Interviewer: The target is the outer membrane efflux protein of Methylacidiphilum kamchatkense.

Target sequence: MENNGKIKAQKALEDIAQVKVTQLKVDIPAELRELYQQLKRSKESFAFQENAVNDAEKGFYQARRLFESGETNWVQAVLARQALLKAKIGYAEAKYNYNAALARLEYAVGGQLPRD

Starting minibinder: MSSKQEKAEKQFFKLFDKFEKLVSEFYELFANNLSPEEQEKLLEKLEKLEKEFGEAFEELLNSSNNPEEKKQQKEFKEQFKEQFKKLRKIIKKQ

The two are predicted to dock like this:
């Protein structure tokens, strides 16, 4: 799962927004502080779900290999595949929440940040 | 394992691949706002895939003589229904 260019751009956007919040820490309005905490929580959730997908991919790869060798049955392969699918759906939701939180903070700081 | 059951199992693995690709397609489009047209296309693909899974589950249930396997297959069917509902909700929120 390689989305490197988009991940790098999103990380740069996050870094810029974090610097602005840090620079205004003493005078930060309650709204900006709340948006920053929402972004932080959504980033942690997104990172967790990314690891969950990676772990589920490893589990499915192992389960598939065992099934193809005849060491496990069809049911075990389906269980591992379903776990991977569930993880990918959760990852998509976490990514949406993170992008939404970033967009809300970007709007609140009065401008578009670099995206390319 | 019967030939009919083996064929249904192979069909399941192909359907898993299709579903994973659909999730990946939705995921890649997510960095950009989904147009109403893109949203409709994804929902149509999801509906078609849900129908294909339903048909594959019926074939699997009909090809099995083992009551414990049938119970597990019905449980999987219900779990997959939940996954389709969740993904549909996420796509519609766009």
């Amino acid at each position: 799962m390689e989305n490197n260019g988009k991940i790098k751009a999103q990380k740069a956007l996050e870094d810029i927004a974090q610097v602005k919040v840090t620079q205004l820490k003493v005078d930060i309005p309650a709204e900006l502080r709340e948006l920053y905490q929402q972004l932080k929580r959504s980033k942690e959730s997104f990172a967790f779900q990314e690891n969950a997908v990676n772990d589920a991919e490893k589990g499915f790869y192992q389960a598939r290999r065992l099934f193809e060798s005849g060491e496990t049955n069809w049911v075990q392969a389906v269980l591992a595949r379903q776990a991977l699918l569930k993880a990918k759906i959760g990852y998509a939701e976490a990514k949406y929440n993170y992008n939404a939180a970033l967009a809300r903070l970007e709007y609140a700081v009065g401008g578009q940040l670099p995206r390319d | 394992m019967s030939s009919k059951q083996e064929k249904a199992e192979k069909q399941f693995f192909k359907l898993f691949d299709k579903f994973e690709k659909l999730v990946s397609e939705f995921y890649e489009l997510f960095a950009n706002n989904l147009s109403p047209e893109e949203q409709e296309k994804l929902l149509e693909k999801l509906e078609k895939l849900e129908k294909e899974f339903g048909e594959a589950f019926e074939e699997l249930l009909n090809s099995s003589n083992n009551p414990e396997e049938k119970k597990q297959q019905k449980e999987f069917k219900e779990q997959f229904k939940e996954q389709f509902k969740k993904l549909r909700k996420i796509i519609k929120k766009q």

Designer: Every structure and binding outcome here is computed, not measured.

Interviewer: The starting binder has no reliable pose, so its contacts are unknown. Glu9Tyr/Phe16Asp/Asp17Tyr, in its first helix: good idea or bad idea?

Designer: Neither, really. Predicted binding holds steady. There is still no dependable pose to interpret, and the start remains our reference, the best design so far.

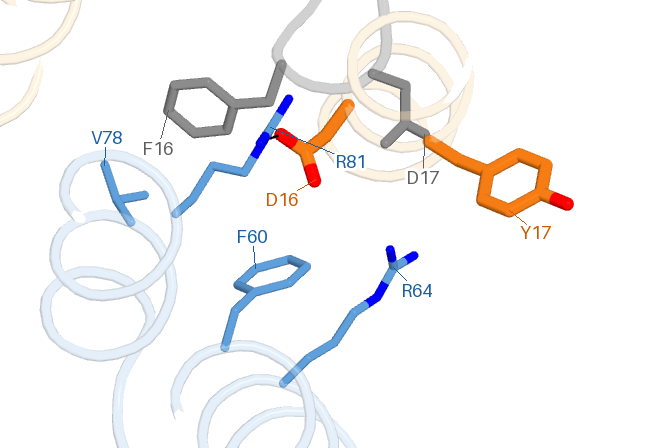
Phe16Asp/Asp17Tyr with target Phe60, Arg64, Val78 and Arg81; old side chains are gray, new ones orange and target residues blue. Dashes in these pictures mark polar contacts in a single prediction; a bond that most other predictions lack is treated as absent in the text.

Interviewer: Would Glu9Asp/Gln72Phe/Phe80Val, spanning the first and third helices of that unplaced binder, lose grip?

Designer: Yes, its predicted grip loosens. With no trustworthy pose, contacts cannot say why. The reference stays.

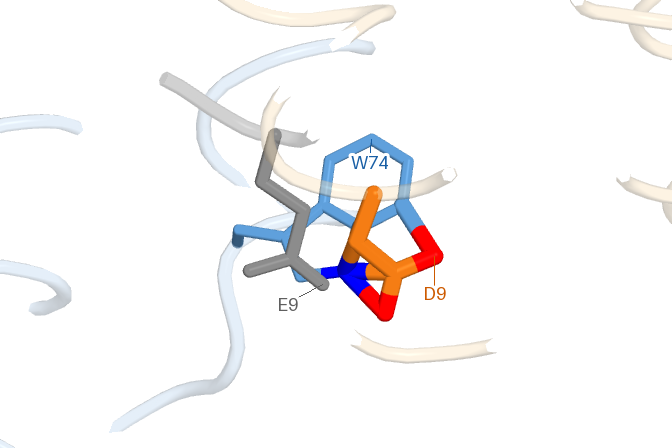
Glu9Asp with target Trp74.

Interviewer: Does Phe76Ile/Gln83Leu, in the third helix and again without known contacts, gain or lose affinity?

Designer: It gains predicted affinity and becomes the reference. A credible pose appears, with Ile76 against target Trp74 and Val78, and Leu83 against target Lys86 and Ile89. Together, these aliphatic side chains probably give the helix a face that fits the target's nonpolar surface.

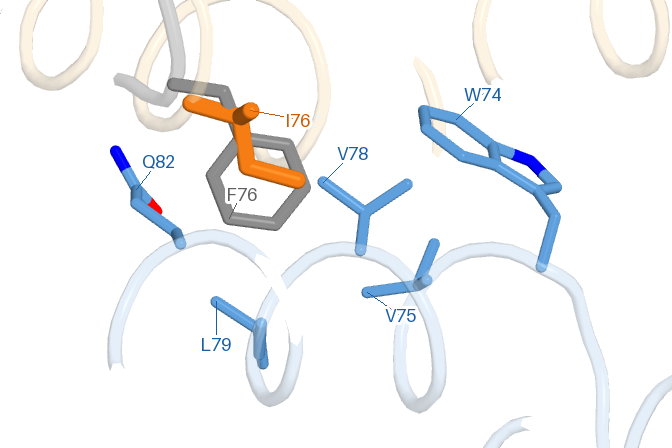
Phe76Ile with target Trp74, Val75, Val78, Leu79 and Gln82.

Interviewer: Binder Phe16 rests on target Val78 and Arg81, and binder Ile90 on target Glu93. Is Phe16Gln/Ile90Leu favourable or unfavourable?

Designer: Strongly favourable in the prediction, so both edits carry forward. The new residues keep those partners, and Gln16 adds a hydrogen bond to the target's Val78 backbone. A slimmer, flexible side chain may fit there better than a ring, though either edit could be responsible.

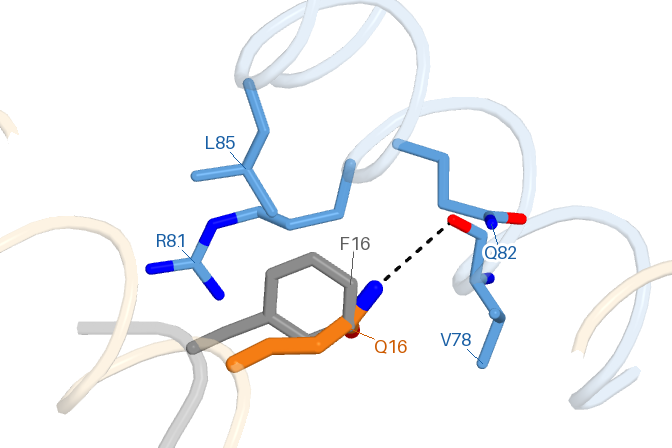
Phe16Gln with target Val78, Arg81, Gln82 and Leu85.

Interviewer: Binder Glu9 touches target Trp74, with a backbone hydrogen bond, and Gln16 has the contacts you just described. Is Glu9Gln/Gln16Met a good idea?

Designer: Neither good nor bad. Computed binding holds, as does the reference. Both hydrogen bonds go while both positions keep their packing, suggesting those bonds are dispensable.

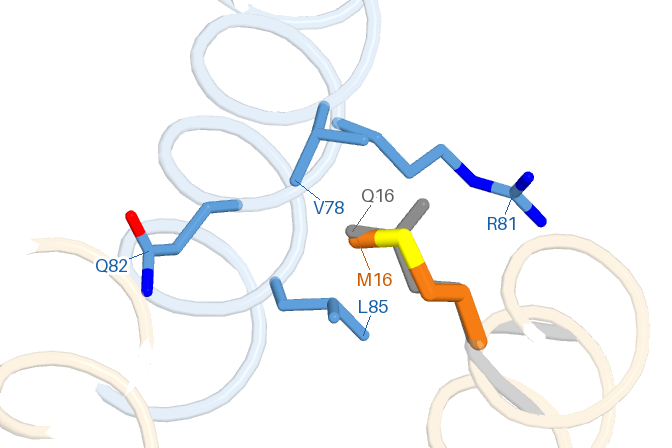
Gln16Met with target Val78, Arg81, Gln82 and Leu85, the old binder overlaid on the new pose.

Interviewer: Besides Glu9 on target Trp74, the first helix puts Phe19 on target Leu85. Its Tyr27 touches target Tyr91, Ala92 and Lys95, hydrogen bonding to Tyr91 and Lys95. Would Glu9Leu/Phe19Met/Tyr27Glu lose grip?

Designer: No, its modelled grip is about the same, so the reference stands. Leu9 and Met19 keep their partners, while Glu27 retains only target Tyr91 and Ala92. New hydrogen bonds from binder Ala31 and Asn33 to target Asn99 and Tyr96 may compensate.

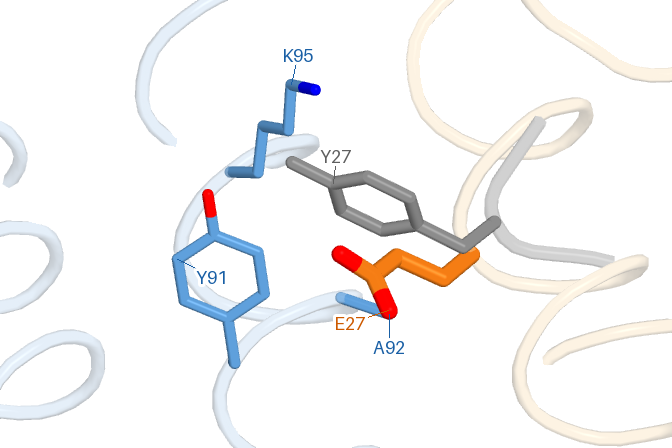
Tyr27Glu with target Tyr91, Ala92 and Lys95.

Interviewer: Binder Phe30 meets target Tyr96, and Gln72 meets target Val75. Binder Lys86 touches target Ile89 and forms a salt bridge with target Glu93. Does Phe30Leu/Gln72Asn/Lys86Arg gain or lose affinity?

Designer: It gains, by prediction, and is the new reference. Asn72 and Arg86 preserve their predecessors' contacts. Leu30 adds target Ala92 and Lys95, plus a backbone hydrogen bond to target Asn99. Perhaps the smaller side chain lets the helix end settle closer, but no edit is tested alone.

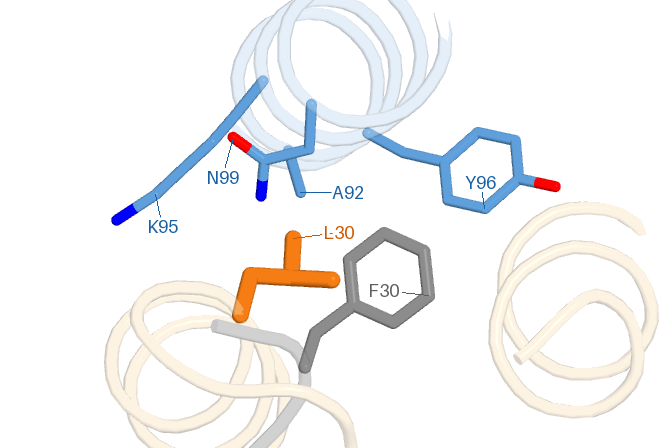
Phe30Leu with target Ala92, Lys95, Tyr96 and Asn99.

Interviewer: Binder Glu9 still contacts target Trp74, Val23 lies against target Lys88 and Ile89, and Ser24 only grazes that lysine. How does Glu9Gln/Val23Ile/Ser24Asp look?

Designer: Favourable for predicted binding, and all three carry forward. Gln9 keeps its contacts, the larger Ile23 also reaches target Leu85, and Asp24 forms a salt bridge with target Lys88. Fuller packing beside a matched charge plausibly explains the gain.

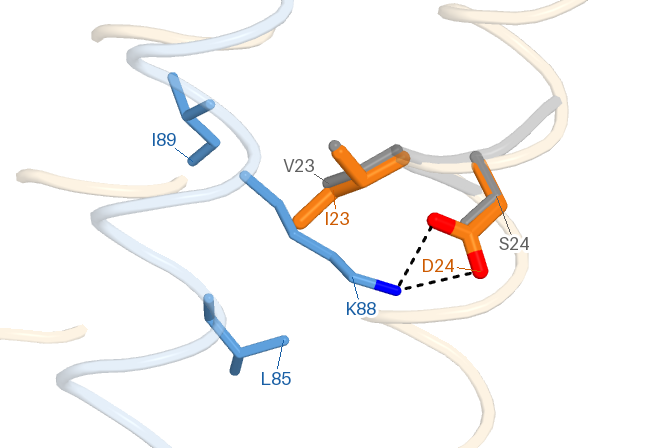
Val23Ile/Ser24Asp with target Leu85, Lys88 and Ile89.

Interviewer: Binder Ile76 now sits on target Val78, and Phe80 on target Gln82 and Leu85. Ile76Leu/Phe80Ser: good idea or bad?

Designer: Neither. Expected binding is level, leaving the reference in place. Leu76 touches target Val78 and Gln82, and Ser80 hydrogen bonds to that glutamine, possibly offsetting the missing ring.

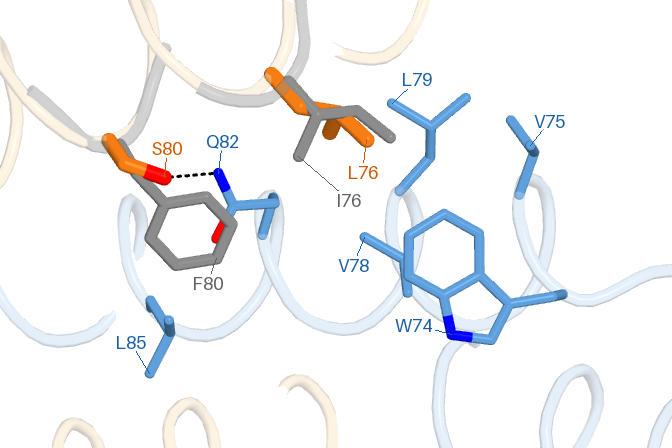
Ile76Leu/Phe80Ser with target Trp74, Val75, Val78, Leu79, Gln82 and Leu85.

Interviewer: Binder Tyr27 now touches target Phe46 too, and its hydrogen bonds go to target Tyr91 and, through backbone, Lys95. Binder Gln73 brushes target Trp74, and Lys93 rests on target Tyr96. Would Tyr27Phe/Gln73Phe/Lys93Tyr loosen the grip?

Designer: No, the predicted grip barely changes, and we keep the reference. Phe27 loses only the bond to target Tyr91, so the hydroxyl seems optional. Phe73 leans on target Trp74 and Tyr93 makes a backbone hydrogen bond with target Tyr96, without evident benefit.

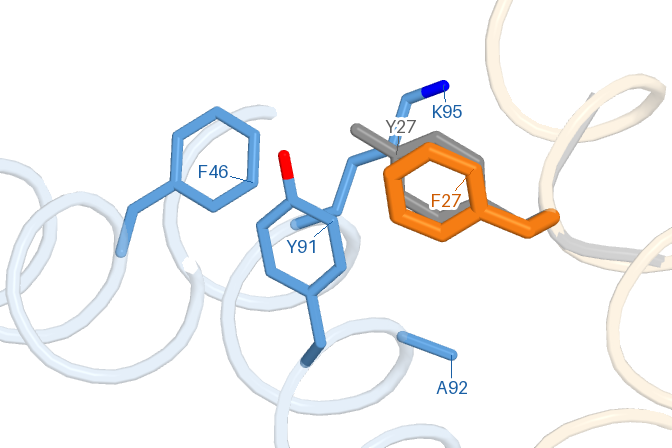
Tyr27Phe with target Phe46, Tyr91, Ala92 and Lys95.

Interviewer: Binder Glu20 touches target Leu85 and forms salt bridges with target Arg81 and Lys88. Tyr27 sits as before, and Gln79 hydrogen bonds to target Gln82. Does Glu20Trp/Tyr27Ile/Gln79Ser gain or lose affinity?

Designer: It loses predicted affinity and is set aside. Trp20 covers target Leu84, Leu85 and Lys88 but forfeits both salt bridges. Ile27 loses target Phe46 and its hydrogen bonds, while Ser79 keeps its bond. Since glutamate was tolerated at binder position 27, I suspect the lost charge at 20.

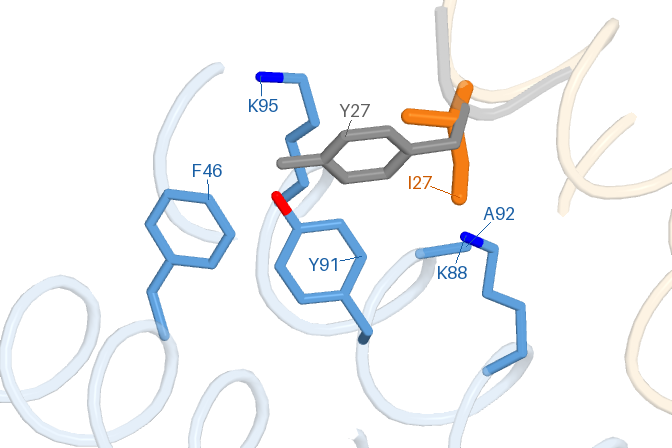
Tyr27Ile with target Phe46, Lys88, Tyr91, Ala92 and Lys95.

Interviewer: Binder Leu90 spans target Ala92, Glu93 and Tyr96, and the terminal Gln94 touches that tyrosine. Is Leu90Ile/Gln94Met favourable?

Designer: It looks neutral in the model, so the reference stays. Ile90 retains just target Glu93, and Met94 stays on target Tyr96. This hints that the earlier large gain owed more to binder position 16 than 90.

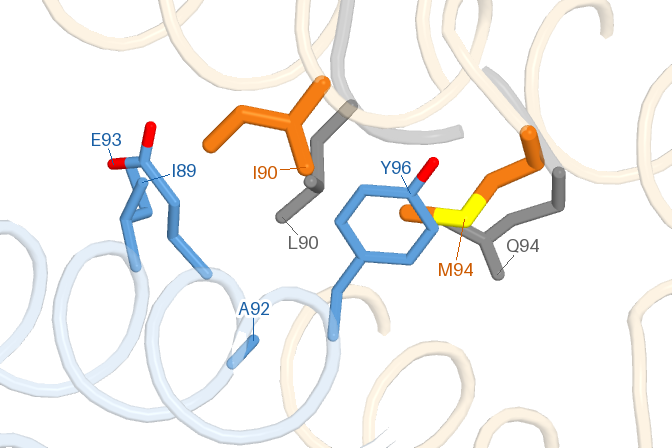
Leu90Ile/Gln94Met with target Ile89, Ala92, Glu93 and Tyr96.

Interviewer: Binder Phe12 lies on target Trp74 and Val78, Ile23 on target Leu85, Lys88 and Ile89, and Leu90 as before. Good idea or bad: Phe12Arg/Ile23Thr/Leu90Thr?

Designer: Bad. Predicted binding drops sharply, and we discard it. The pose shifts: Arg12 keeps target Trp74 but loses Val78, Thr23 touches target Leu85 and hydrogen bonds to Arg81, and Thr90 has no stable partner. Making three nonpolar contacts polar probably undermines the whole face.

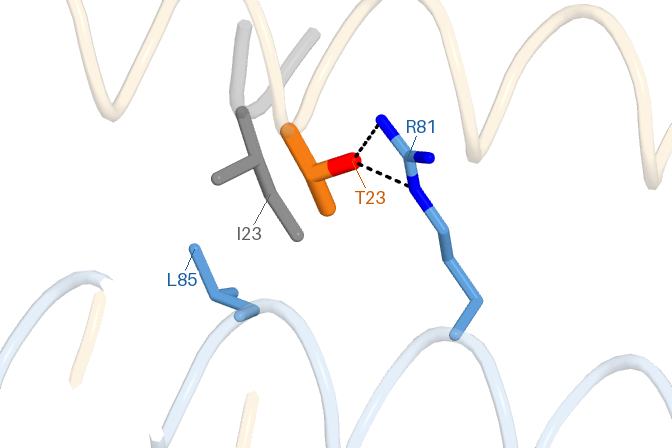
Ile23Thr with target Arg81 and Leu85, the old binder overlaid on the new pose.

Interviewer: Binder Phe19 and Ile23 share target Leu85, while Gln79 bonds to target Gln82. Would Phe19Trp/Ile23Val/Gln79Glu lose grip?

Designer: Yes, its computed grip loosens greatly, so the reference holds. Trp19 adds target Ile89, Val23 loses target Leu85, and Glu79 loses the hydrogen bond. Binder Tyr27, Leu30 and Phe80 also shed contacts. Bulky tryptophan may disturb the seating, though the other edits could contribute.

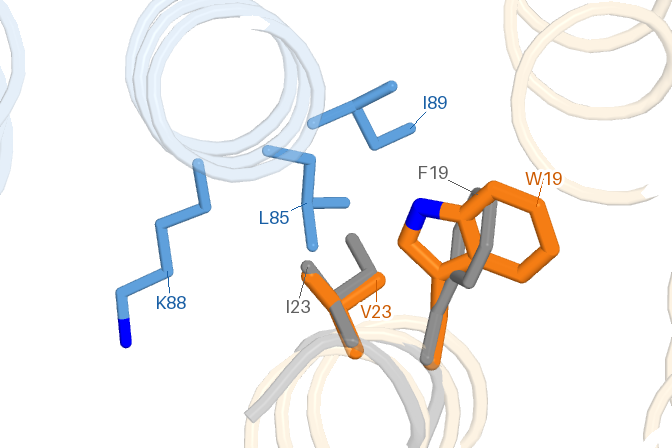
Phe19Trp/Ile23Val with target Leu85, Lys88 and Ile89.

Interviewer: Binder Phe12 and Ile76 both touch target Val78, and Phe12 also meets target Trp74. Does Phe12Leu/Ile76Ala gain or lose affinity?

Designer: Neither; predicted affinity is essentially unchanged, and the reference stays. Leu12 keeps target Trp74, and Ala76 makes a backbone hydrogen bond with target Gln82. Both leave target Val78, but binder Phe80 now reaches it, perhaps compensating.

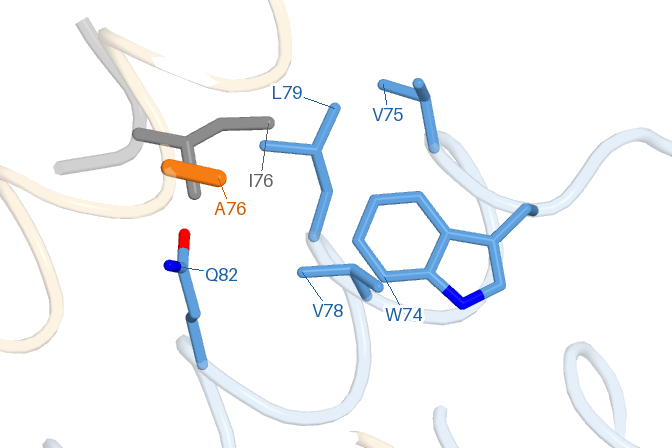
Ile76Ala with target Trp74, Val75, Val78, Leu79 and Gln82.

Interviewer: Binder Phe13 contacts target Phe67, Trp74, Ala77 and Val78. Gln16 meets target Val78 and Arg81, and Arg86 target Ile89 and Glu93. Is Phe13Leu/Gln16Leu/Arg86Lys favourable or unfavourable?

Designer: Neutral, as predicted, so it is not adopted. Leu13 keeps both aromatic partners, Leu16 packs without the hydrogen bond, and Lys86 preserves the salt bridge. The essential packing and charge apparently survive.

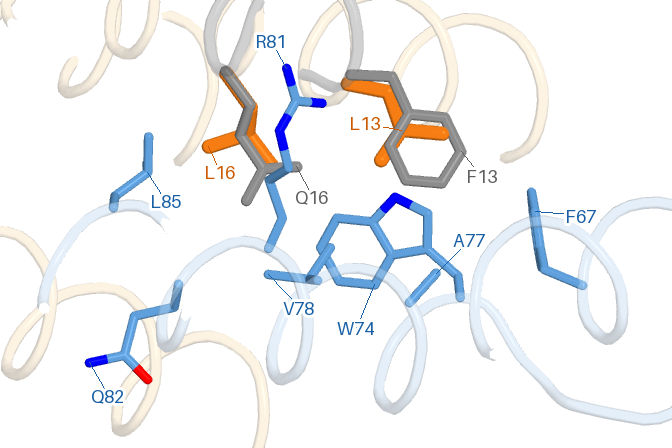
Phe13Leu/Gln16Leu with target Phe67, Trp74, Ala77, Val78, Arg81, Gln82 and Leu85.

Interviewer: Which design is best overall?

Designer: The reference reached with Glu9Gln/Val23Ile/Ser24Asp. It has a well-defined modelled interface and is predicted to bind far better than the start.

Final sequence: MSSKQEKAQKQFFKLQDKFEKLIDEFYELLANNLSPEEQEKLLEKLEKLEKEFGEAFEELLNSSNNPEEKKNQKEIKEQFKELFKRLRKLIKKQ

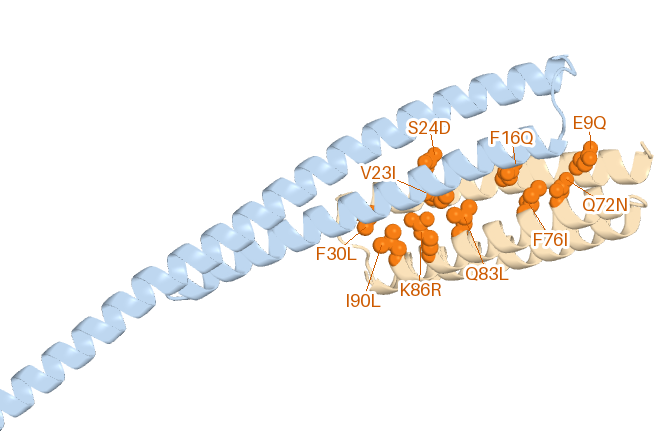
The final complex, target pale blue and binder pale orange, with side chains that differ from the start as orange spheres.

Interviewer: What does this target want from a binder?

Designer: The predictions favour two helices laying nonpolar side chains along the target from Trp74 to Tyr96. On the binder, that means phenylalanine or leucine at 12 and 13, isoleucine at 23, leucine at 30 and 83, and leucine or isoleucine at 90. Position 16 accepts glutamine, methionine or leucine. A ring at 27 packs broadly, but that position, like 76 and 80, tolerates change.

They also favour matched charges: binder Asp17, Glu20 and Asp24 facing target Arg81 and Lys88, and arginine or lysine at binder position 86 facing target Glu93. The combinations to avoid are those that make binder positions 12, 23 and 90 polar together, or put tryptophan at 19 or 20. Because the edits came in groups, each single-position preference remains an inference.